The target was a bacterial reductase of the EthD family, represented here by a sequence that may be a single domain of the protein. The site lay along a helical surface and extended onto neighbouring strands and loops. The binder was a nanobody, with three complementarity-determining regions (CDRs) on a supporting framework.

Target sequence: MIKATVFYPGEGRFDLGYYLNSHIPLLEKLMKPYGLVHVEVDRGIAGGGPGEAAPFAVMAHMVFDSIEDFEKASGAHDADLAADVKHFTDLEPIFQVSEIIR

Starting nanobody: QVQLQESGGGLVQAGGSLRLSCAVSGSGFRIHVVGWYRQAPGKQREFVASISSNGNTFYRDSVKGRFTISRDNAKNTVYLQMNSLKPEDTAVYYCNAIASRGGRPSFWKDYWGQGTQVTVSS

Co-folded model of the target and the binder:
């Protein structure tokens, strides 16, 4: 199984209400037919040292059975998901795809 | 590797119009969204308008009905028609593209132009 993670670094506008109630449901609707298994969303609360701010305001984790499924889902739907980002944030996302190895 | 060239900025009186252009190039990239942001002195950069590769358009509420974004695919150029300009529209306007590199897992990044100044006098 693989995990595609999006990180929203820094501080700035992030409308968590829109993200959870509109963006994530849109993502699930579009990507479930392409093998999306699971989505988790995290809000950053702290960094690694005492009193340090979290380096990422929000993270979202999307689990797919395979990288091939993820690539098909992204190819079909990236434009609409990318266009929706401005509705909830001006932060620039960082992406990583990982293998879930336990 | 994605290049954005803005043009069409300038000085205009309140109530006037300007048309901004953004020429977009990026061999080996897939362009998902092209749009405009603006930044006034002492303020954070804010979204203005965008158009997706599917043709869907999005606007900041304060510019709806006054600004129109459009695309000419033959010229790889996106336009922002700005009508009924107000002094509060004064800002540097940045073209933005959301694009991903072909032949890799589909990750998109923001790319930015240099900006063009729009000044609206009363």
């Amino acid at each position: 199984m693989i995990k595609a993670t999006v990180f929203y670094p820094g501080e700035g506008r992030f409308d968590l209400g829109y993200y959870l109630n509109s963006h994530i449901p849109l993502l699930e609707k579009l990507m479930k037919p392409y093998g999306l298994v699971h989505v988790e969303v995290d809000r950053g609360i702290a960094g690694g040292g005492p009193g340090e701010a979290a380096p990422f305001a929000v993270m979202a984790h999307m689990v797919f059975d395979s990288i091939e499924d993820f690539e098909k889902a992204s190819g079909a739907h990236d434009a609409d998901l990318a266009a929706d980002v401005k509705h909830f944030t001006d932060l620039e996302p960082i992406f990583q795809v990982s293998e879930i190895i336990r | 590797q994605v290049q954005l060239q803005e043009s069409g900025g300038g000085l205009v009186q309140a109530g006037g119009s300007l048309r901004l252009s953004c020429a977009v190039s990026g061999s080996g990239f897939r362009i998902h969204v092209v749009g405009w942001y603006r930044q006034a002195p002492g303020k954070q950069r804010e979204f203005v308008a965008s158009i997706s590769s599917n043709g869907n358009t999005f606007y900041r509420d304060s510019v709806k009905g006054r600004f129109t974004i459009s695309r000419d695919n033959a010229k790889n150029t996106v336009y922002l028609q700005m009508n009924s300009l107000k002094p509060e529209d004064t800002a540097v306007y940045y073209c933005n593209a959301i694009a991903s590199r072909g032949g890799r897992p589909s990750f998109w990044k923001d790319y930015w132009g240099q900006g063009t100044q729009v000044t609206v006098s009363s």

All structures were predicted, and every statement about binding rests on computed assessments of their interfaces, not on measurement. Residues were numbered sequentially along each chain, without an antibody numbering scheme. Every mutation was made in the nanobody, and each mutant was compared with the reference, the best design up to that point. The first reference was the starting nanobody, which the model could not place reliably on the target.

The first mutant carried p.Pro105Phe in CDR3, and its predicted binding was weaker. A ring that restrains the backbone had been exchanged for a large aromatic side chain. Neither design had a dependable pose, so contacts could not explain the difference.

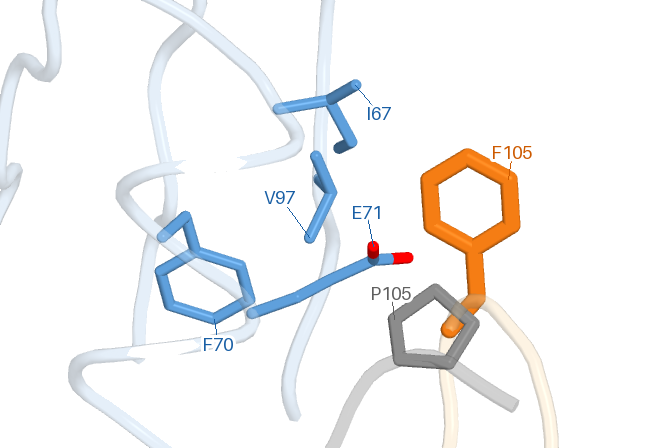
The p.Pro105Phe mutation near target Ile67, Phe70, Glu71 and Val97, with the old side chain gray, the new one orange and target residues blue. Here and below, any dashes link polar atoms that lie close in one sampled model; the text goes by what most predictions agree on, which may be fewer bonds.

With p.Ile98Leu, also in CDR3, predicted affinity decreased. Leucine kept the size and hydrophobicity of isoleucine while moving the branch point away from the backbone. The pose remained uncertain, leaving the cause unknown.

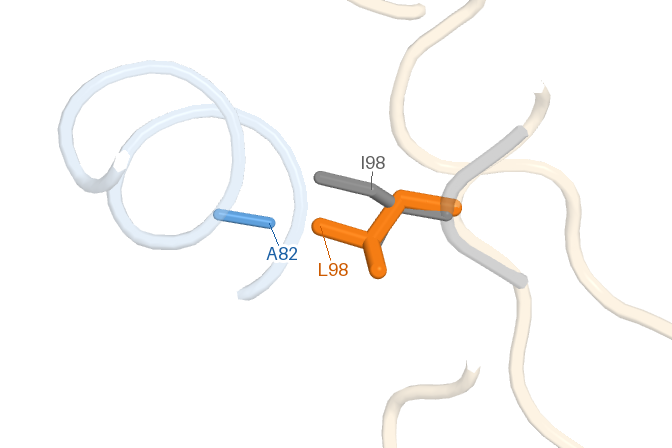
The p.Ile98Leu mutation with target Ala82.

The CDR1 mutation p.His32Phe made the nanobody less likely to bind, by the model. It replaced a polar ring with a nonpolar one, but again there was no reliable interface to interpret. The starting nanobody remained the reference.

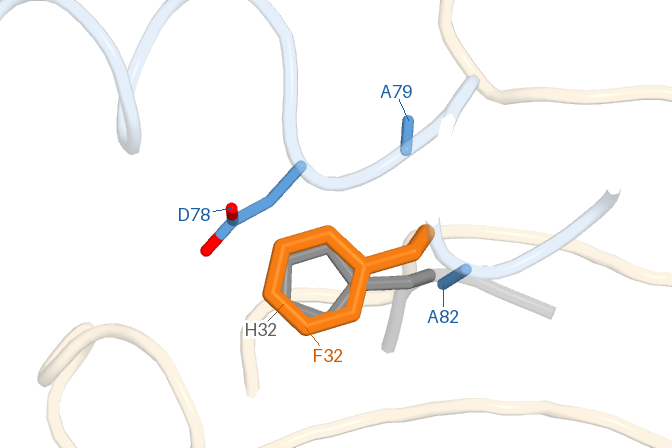
The p.His32Phe mutation with target Asp78, Ala79 and Ala82.

Introducing p.Asp110Tyr in CDR3 increased predicted affinity greatly. A well-defined pose emerged, with the tyrosine lying against Glu92 and Pro93 in a target loop. Aromatic rings pack well on proline, and removing a negative charge near Glu92 may also have helped. This mutant became the reference.

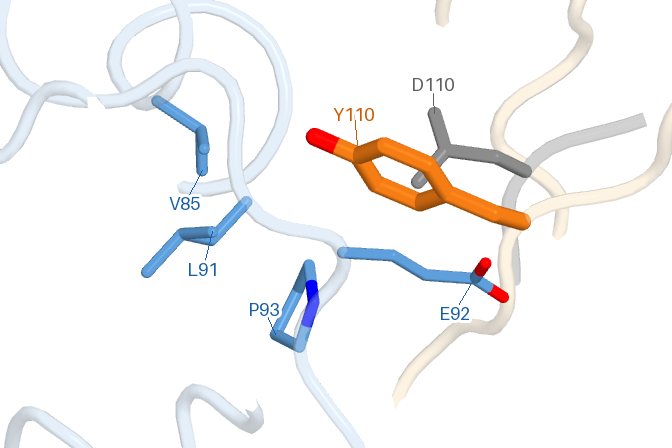
The p.Asp110Tyr mutation with target Val85, Leu91, Glu92 and Pro93.

In CDR2, p.Ser50Ala left predicted binding essentially unchanged. The serine had only grazed target Lys86, whereas the alanine packed against it. Nanobody Tyr37 gained a hydrogen bond to Lys86 and contact with target Asp90, and nanobody Phe58 reached target Ala83. These additions brought no clear advantage, and the serine was retained.

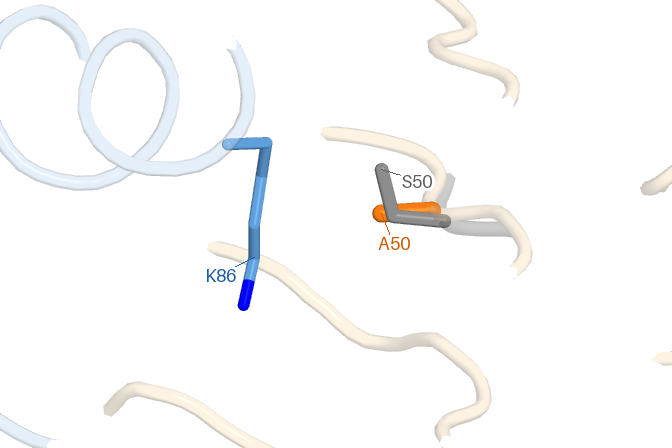
The p.Ser50Ala mutation with target Lys86.

Predicted affinity was also about the same after p.Arg30Lys in CDR1. Both long, positively charged side chains donated a hydrogen bond to the backbone of target Gly75, which suggested that either could fill this role. The reference kept its arginine.

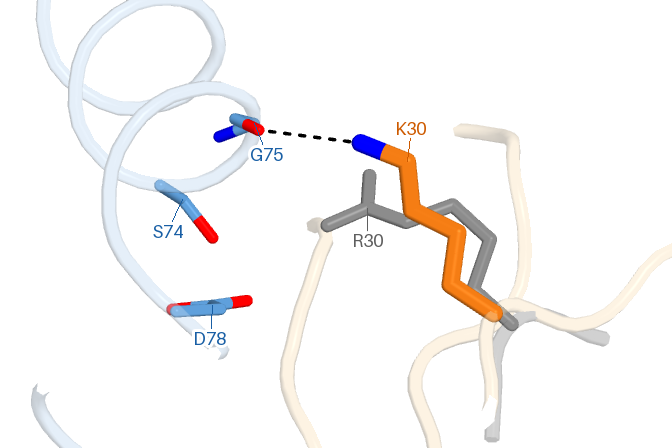
The p.Arg30Lys mutation with target Ser74, Gly75 and Asp78.

The next mutant, p.Tyr110Ser, was far less likely to bind, by the model. The tyrosine had covered target Glu92 and Pro93, and with serine no reliable pose remained. Because serine is uncharged and retains a hydroxyl group, the earlier gain probably required the ring itself, beyond simple removal of the aspartate.

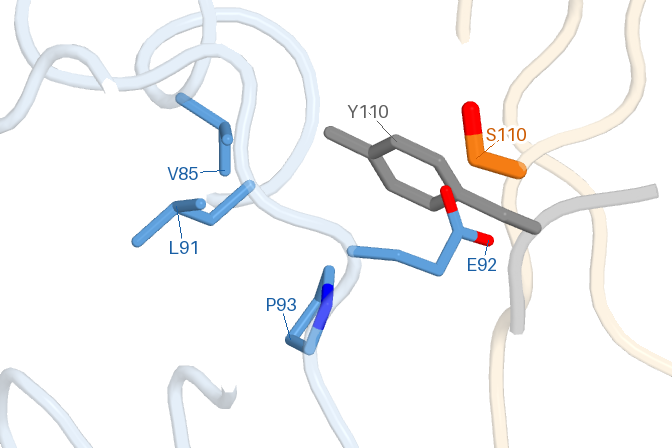
The p.Tyr110Ser mutation with target Val85, Leu91, Glu92 and Pro93.

For p.Ile98Phe, predicted binding was much weaker. Isoleucine had rested on Ala82 in a target helix, but the phenylalanine mutant could not be placed with confidence. A rigid, bulky ring may have been difficult to accommodate so close to the helix.

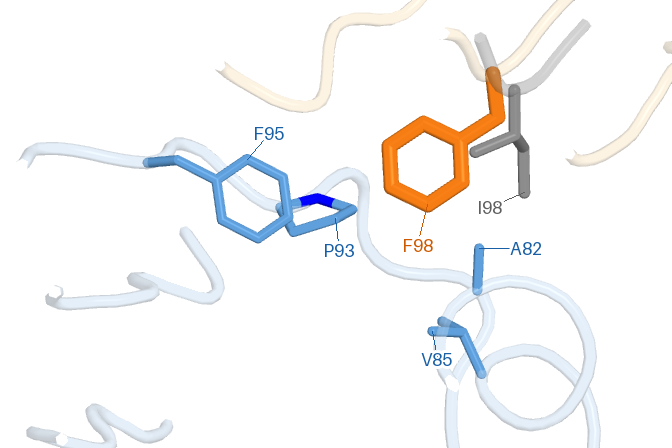
The p.Ile98Phe mutation with target Ala82, Val85, Pro93 and Phe95.

Combining p.Phe107Leu and p.Tyr110Leu in CDR3 decreased predicted affinity sharply. In the reference, Phe107 packed against target Phe70 and Phe95, while Tyr110 lay on target Glu92 and Pro93. With two leucines, the pose became uncertain. Hydrophobicity alone apparently could not replace both flat rings, although the separate cost of each mutation was unknown.

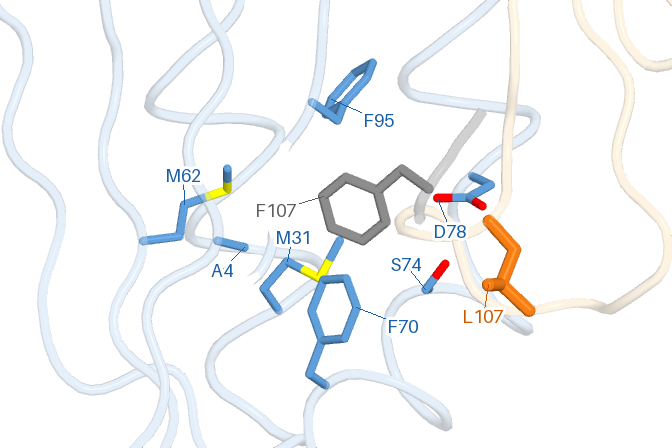
The p.Phe107Leu mutation, with the mutant overlaid on the earlier pose, beside target Ala4, Met31, Met62, Phe70, Ser74, Asp78 and Phe95.

With p.Ile98Glu, predicted binding was stronger. The glutamate preserved the contact with target Ala82 and added a salt bridge to target Lys86. Nanobody Tyr37 and Asn96 also formed hydrogen bonds to that lysine, and Tyr37 packed against it, although nanobody Trp108 lost contact with target Pro93. Glutamate probably suited the position because its methylene groups could lie on the alanine while its carboxylate met the positive charge, something isoleucine, leucine and phenylalanine could not do. This mutant became the reference, carrying Tyr110 and Glu98.

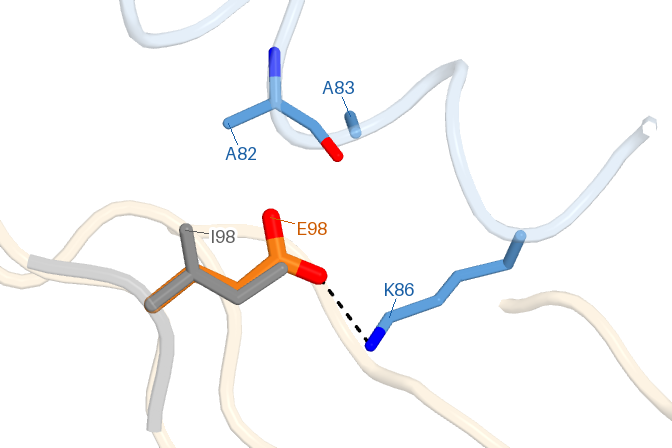
The p.Ile98Glu mutation with target Ala82, Ala83 and Lys86.

The pair p.Val33Leu in CDR1 and p.Phe58Leu in CDR2 made binding much less likely, by the model. Valine had sat against target Ala82 and Ala83, and phenylalanine against target Lys86 and His87. The mutant had no dependable pose. Crowding at position 33, loss of aromatic surface at position 58, or both could have been responsible.

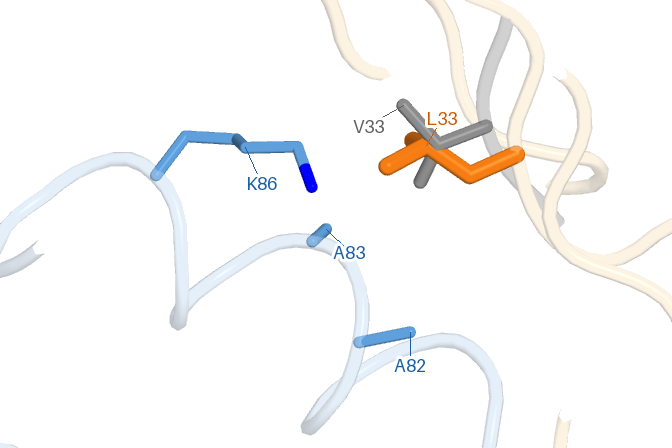
The p.Val33Leu mutation with target Ala82, Ala83 and Lys86.

Predicted affinity decreased steeply with p.Phe107Met. The phenylalanine had nestled against target Ala4, Phe70 and Phe95, whereas methionine made no lasting contact and the pose shifted. Nanobody Ser52 gained contacts with target Ala79 and Asp80, but the framework lost polar interactions from Tyr37 to target Lys86, Gln44 to the backbone of target Glu11, and Arg45 to target Glu92. The ring therefore seemed to anchor the nanobody in a way that a flexible hydrophobic chain could not.

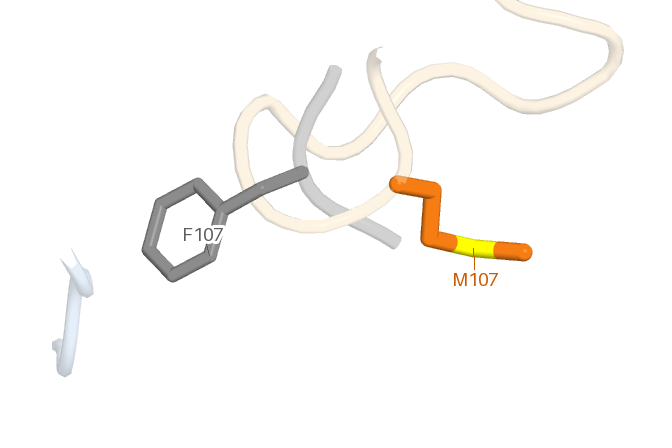
The p.Phe107Met mutation, with the old binder overlaid on the new pose and no target residue near enough to be drawn.

The p.Tyr110Glu mutant had far weaker predicted binding. In the current reference, the tyrosine donated or accepted a hydrogen bond with target Lys86 as well as packing on target Glu92 and Pro93. Glutamate formed a salt bridge with Lys86, but in a different pose and close to the like charge of Glu92. The new ion pair apparently could not offset that repulsion and the loss of the ring.

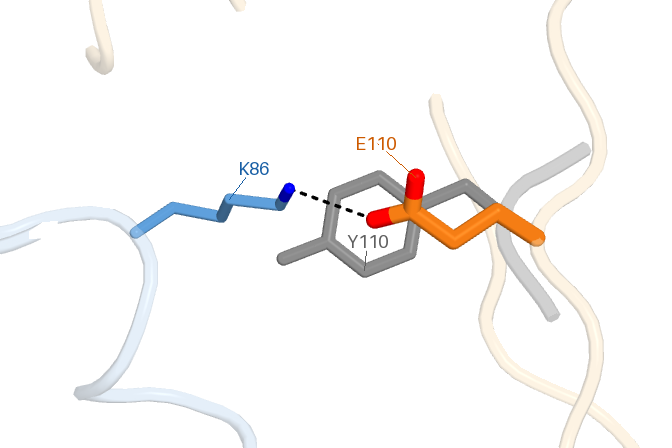
The p.Tyr110Glu mutation with target Lys86, with the old binder overlaid on the new pose.

When p.His32Phe in CDR1 was combined with p.Asn56Asp in CDR2, predicted affinity increased. Histidine had packed on target Asp78 and Ala79, and phenylalanine kept both contacts while extending to Ala82. Neither residue at position 56 touched the target consistently. Broader nonpolar packing was a plausible explanation, but the credit could not be assigned: p.His32Phe alone had been unfavourable in the starting nanobody, which lacked a settled pose, and was not tested alone in this background. Both mutations passed into the new reference.

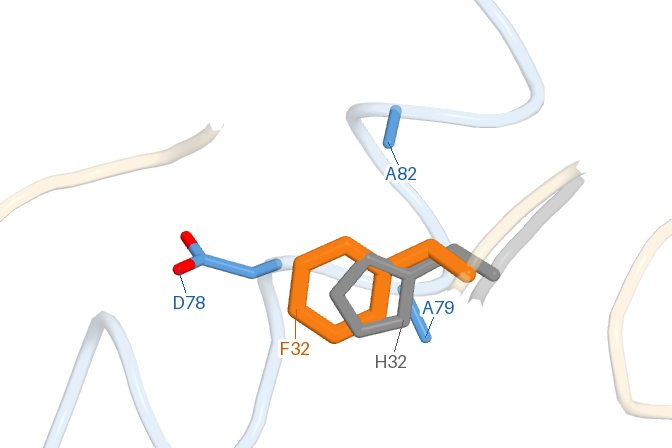
The p.His32Phe mutation of the double mutant, with target Asp78, Ala79 and Ala82.

After p.Phe58Gly, the nanobody was much less likely to bind, by the model. The phenylalanine had covered target Lys86 and His87, while glycine scarcely reached Lys86. Nanobody Tyr37 and Asn96 also lost their hydrogen bonds to the lysine, and Tyr37 no longer packed on it. The ring may have helped hold this flexible side chain in position for its other partners.

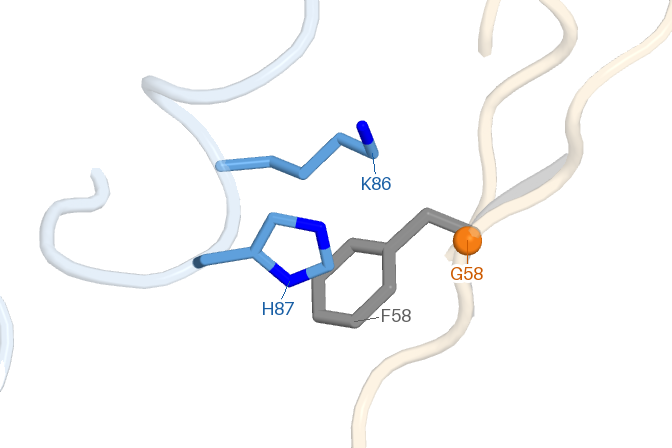
The p.Phe58Gly mutation with target Lys86 and His87.

Together, p.Phe58Asn and the reversion p.Glu98Ile weakened predicted binding greatly. Asparagine still touched target Lys86 but not His87, and isoleucine kept the contact with target Ala82 without the salt bridge to Lys86. Nanobody Trp108 regained target Pro93, but Phe32 lost target Ala82 and Tyr37 lost its hold on Lys86. Both mutations removed support around the lysine, and earlier single mutants suggested that each could have contributed.

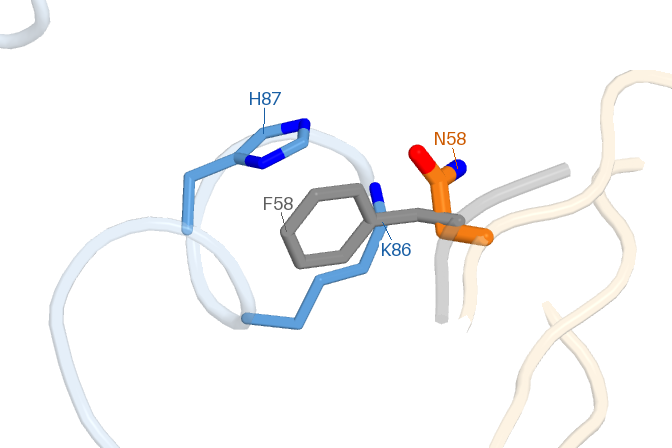
The p.Phe58Asn mutation with target Lys86 and His87.

A large decrease in predicted affinity followed p.Pro105Met with p.Phe107Asn in CDR3. Proline had packed on target Ile67, Phe70 and Glu71, and phenylalanine on target Ala4, Met62, Phe70 and Phe95. The mutant could not be positioned reliably. A small polar amide was probably a poor match for this hydrophobic patch, and removing the proline may have loosened the loop, but the two effects were not separated.

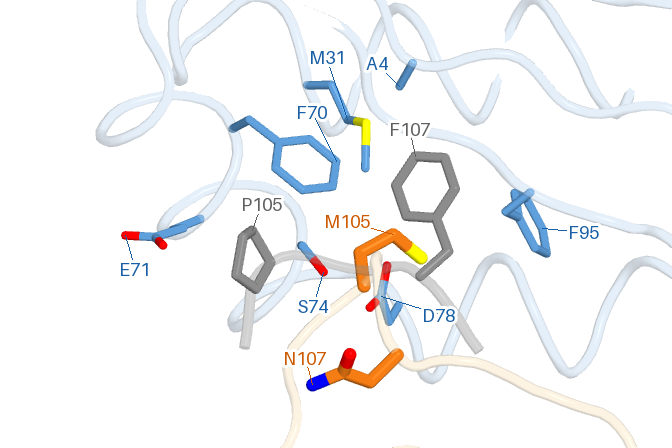
The p.Pro105Met and p.Phe107Asn mutant overlaid on the earlier pose, beside target Ala4, Met31, Phe70, Glu71, Ser74, Asp78 and Phe95.

With p.Tyr110Thr, predicted binding was far weaker. Threonine still touched target Glu92 but lacked the tyrosine's packing on Pro93 and hydrogen bond to Lys86. The salt bridge from nanobody Arg45 to Glu92 and the hydrogen bond from nanobody Asn96 to Lys86 also disappeared. As with serine, a hydroxyl on a short side chain seemed unable to replace the reach and surface of tyrosine.

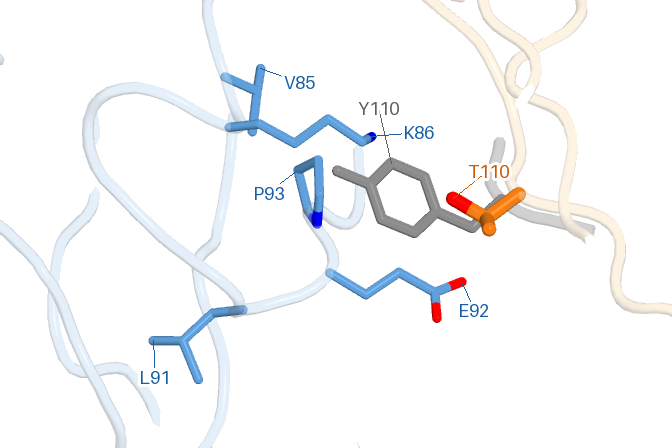
The p.Tyr110Thr mutation with target Val85, Lys86, Leu91, Glu92 and Pro93.

The best design overall carried p.His32Phe, p.Asn56Asp, p.Ile98Glu and p.Asp110Tyr. Its predicted binding was far stronger than that of the starting nanobody, and its interface was modelled with confidence.

Final nanobody: QVQLQESGGGLVQAGGSLRLSCAVSGSGFRIFVVGWYRQAPGKQREFVASISSNGDTFYRDSVKGRFTISRDNAKNTVYLQMNSLKPEDTAVYYCNAEASRGGRPSFWKYYWGQGTQVTVSS

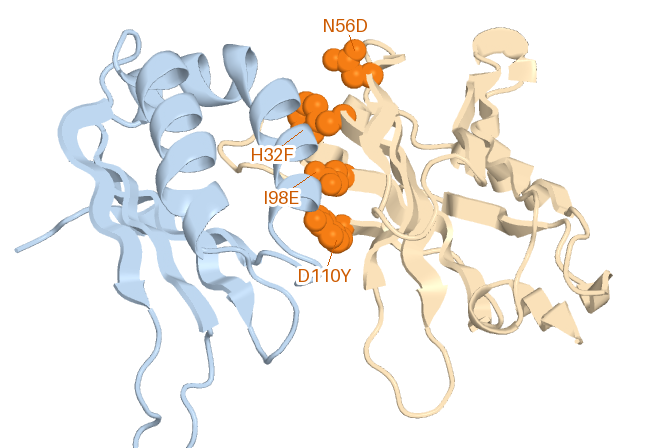
The final complex, with the target pale blue, the nanobody pale orange and the side chains that differ from the start shown as orange spheres.

The predictions favoured a binder that engaged three neighbouring features of the target. The hydrophobic patch of Ala4, Met62, Phe70 and Phe95 was best served by phenylalanine at nanobody position 107, flanked by Pro105 and by Trp108, which packed on target Asp78, Leu81, Ala82 and Phe95. The loop at target Glu92 and Pro93 called for tyrosine at position 110, with framework Arg45 and Trp112 supplying polar partners for Glu92. Target Lys86 was best met by glutamate at position 98, hydrogen bonds from Tyr37, Asn96 and Tyr110, and an aromatic cover from Phe58. Along the helix, the favoured design kept a compact valine at position 33 and had phenylalanine at 32, the latter supported only in combination with Asp56. Arginine or lysine served at position 30, and serine or alanine at 50.

The predictions disfavoured replacing the rings at positions 58, 107 and 110 with small, polar or aliphatic side chains, or placing a bulky ring at 98. They also distinguished between locations for negative charge, favouring it at position 98, where it paired with target Lys86, and disfavouring it at 110, where it displaced the tyrosine and approached target Glu92.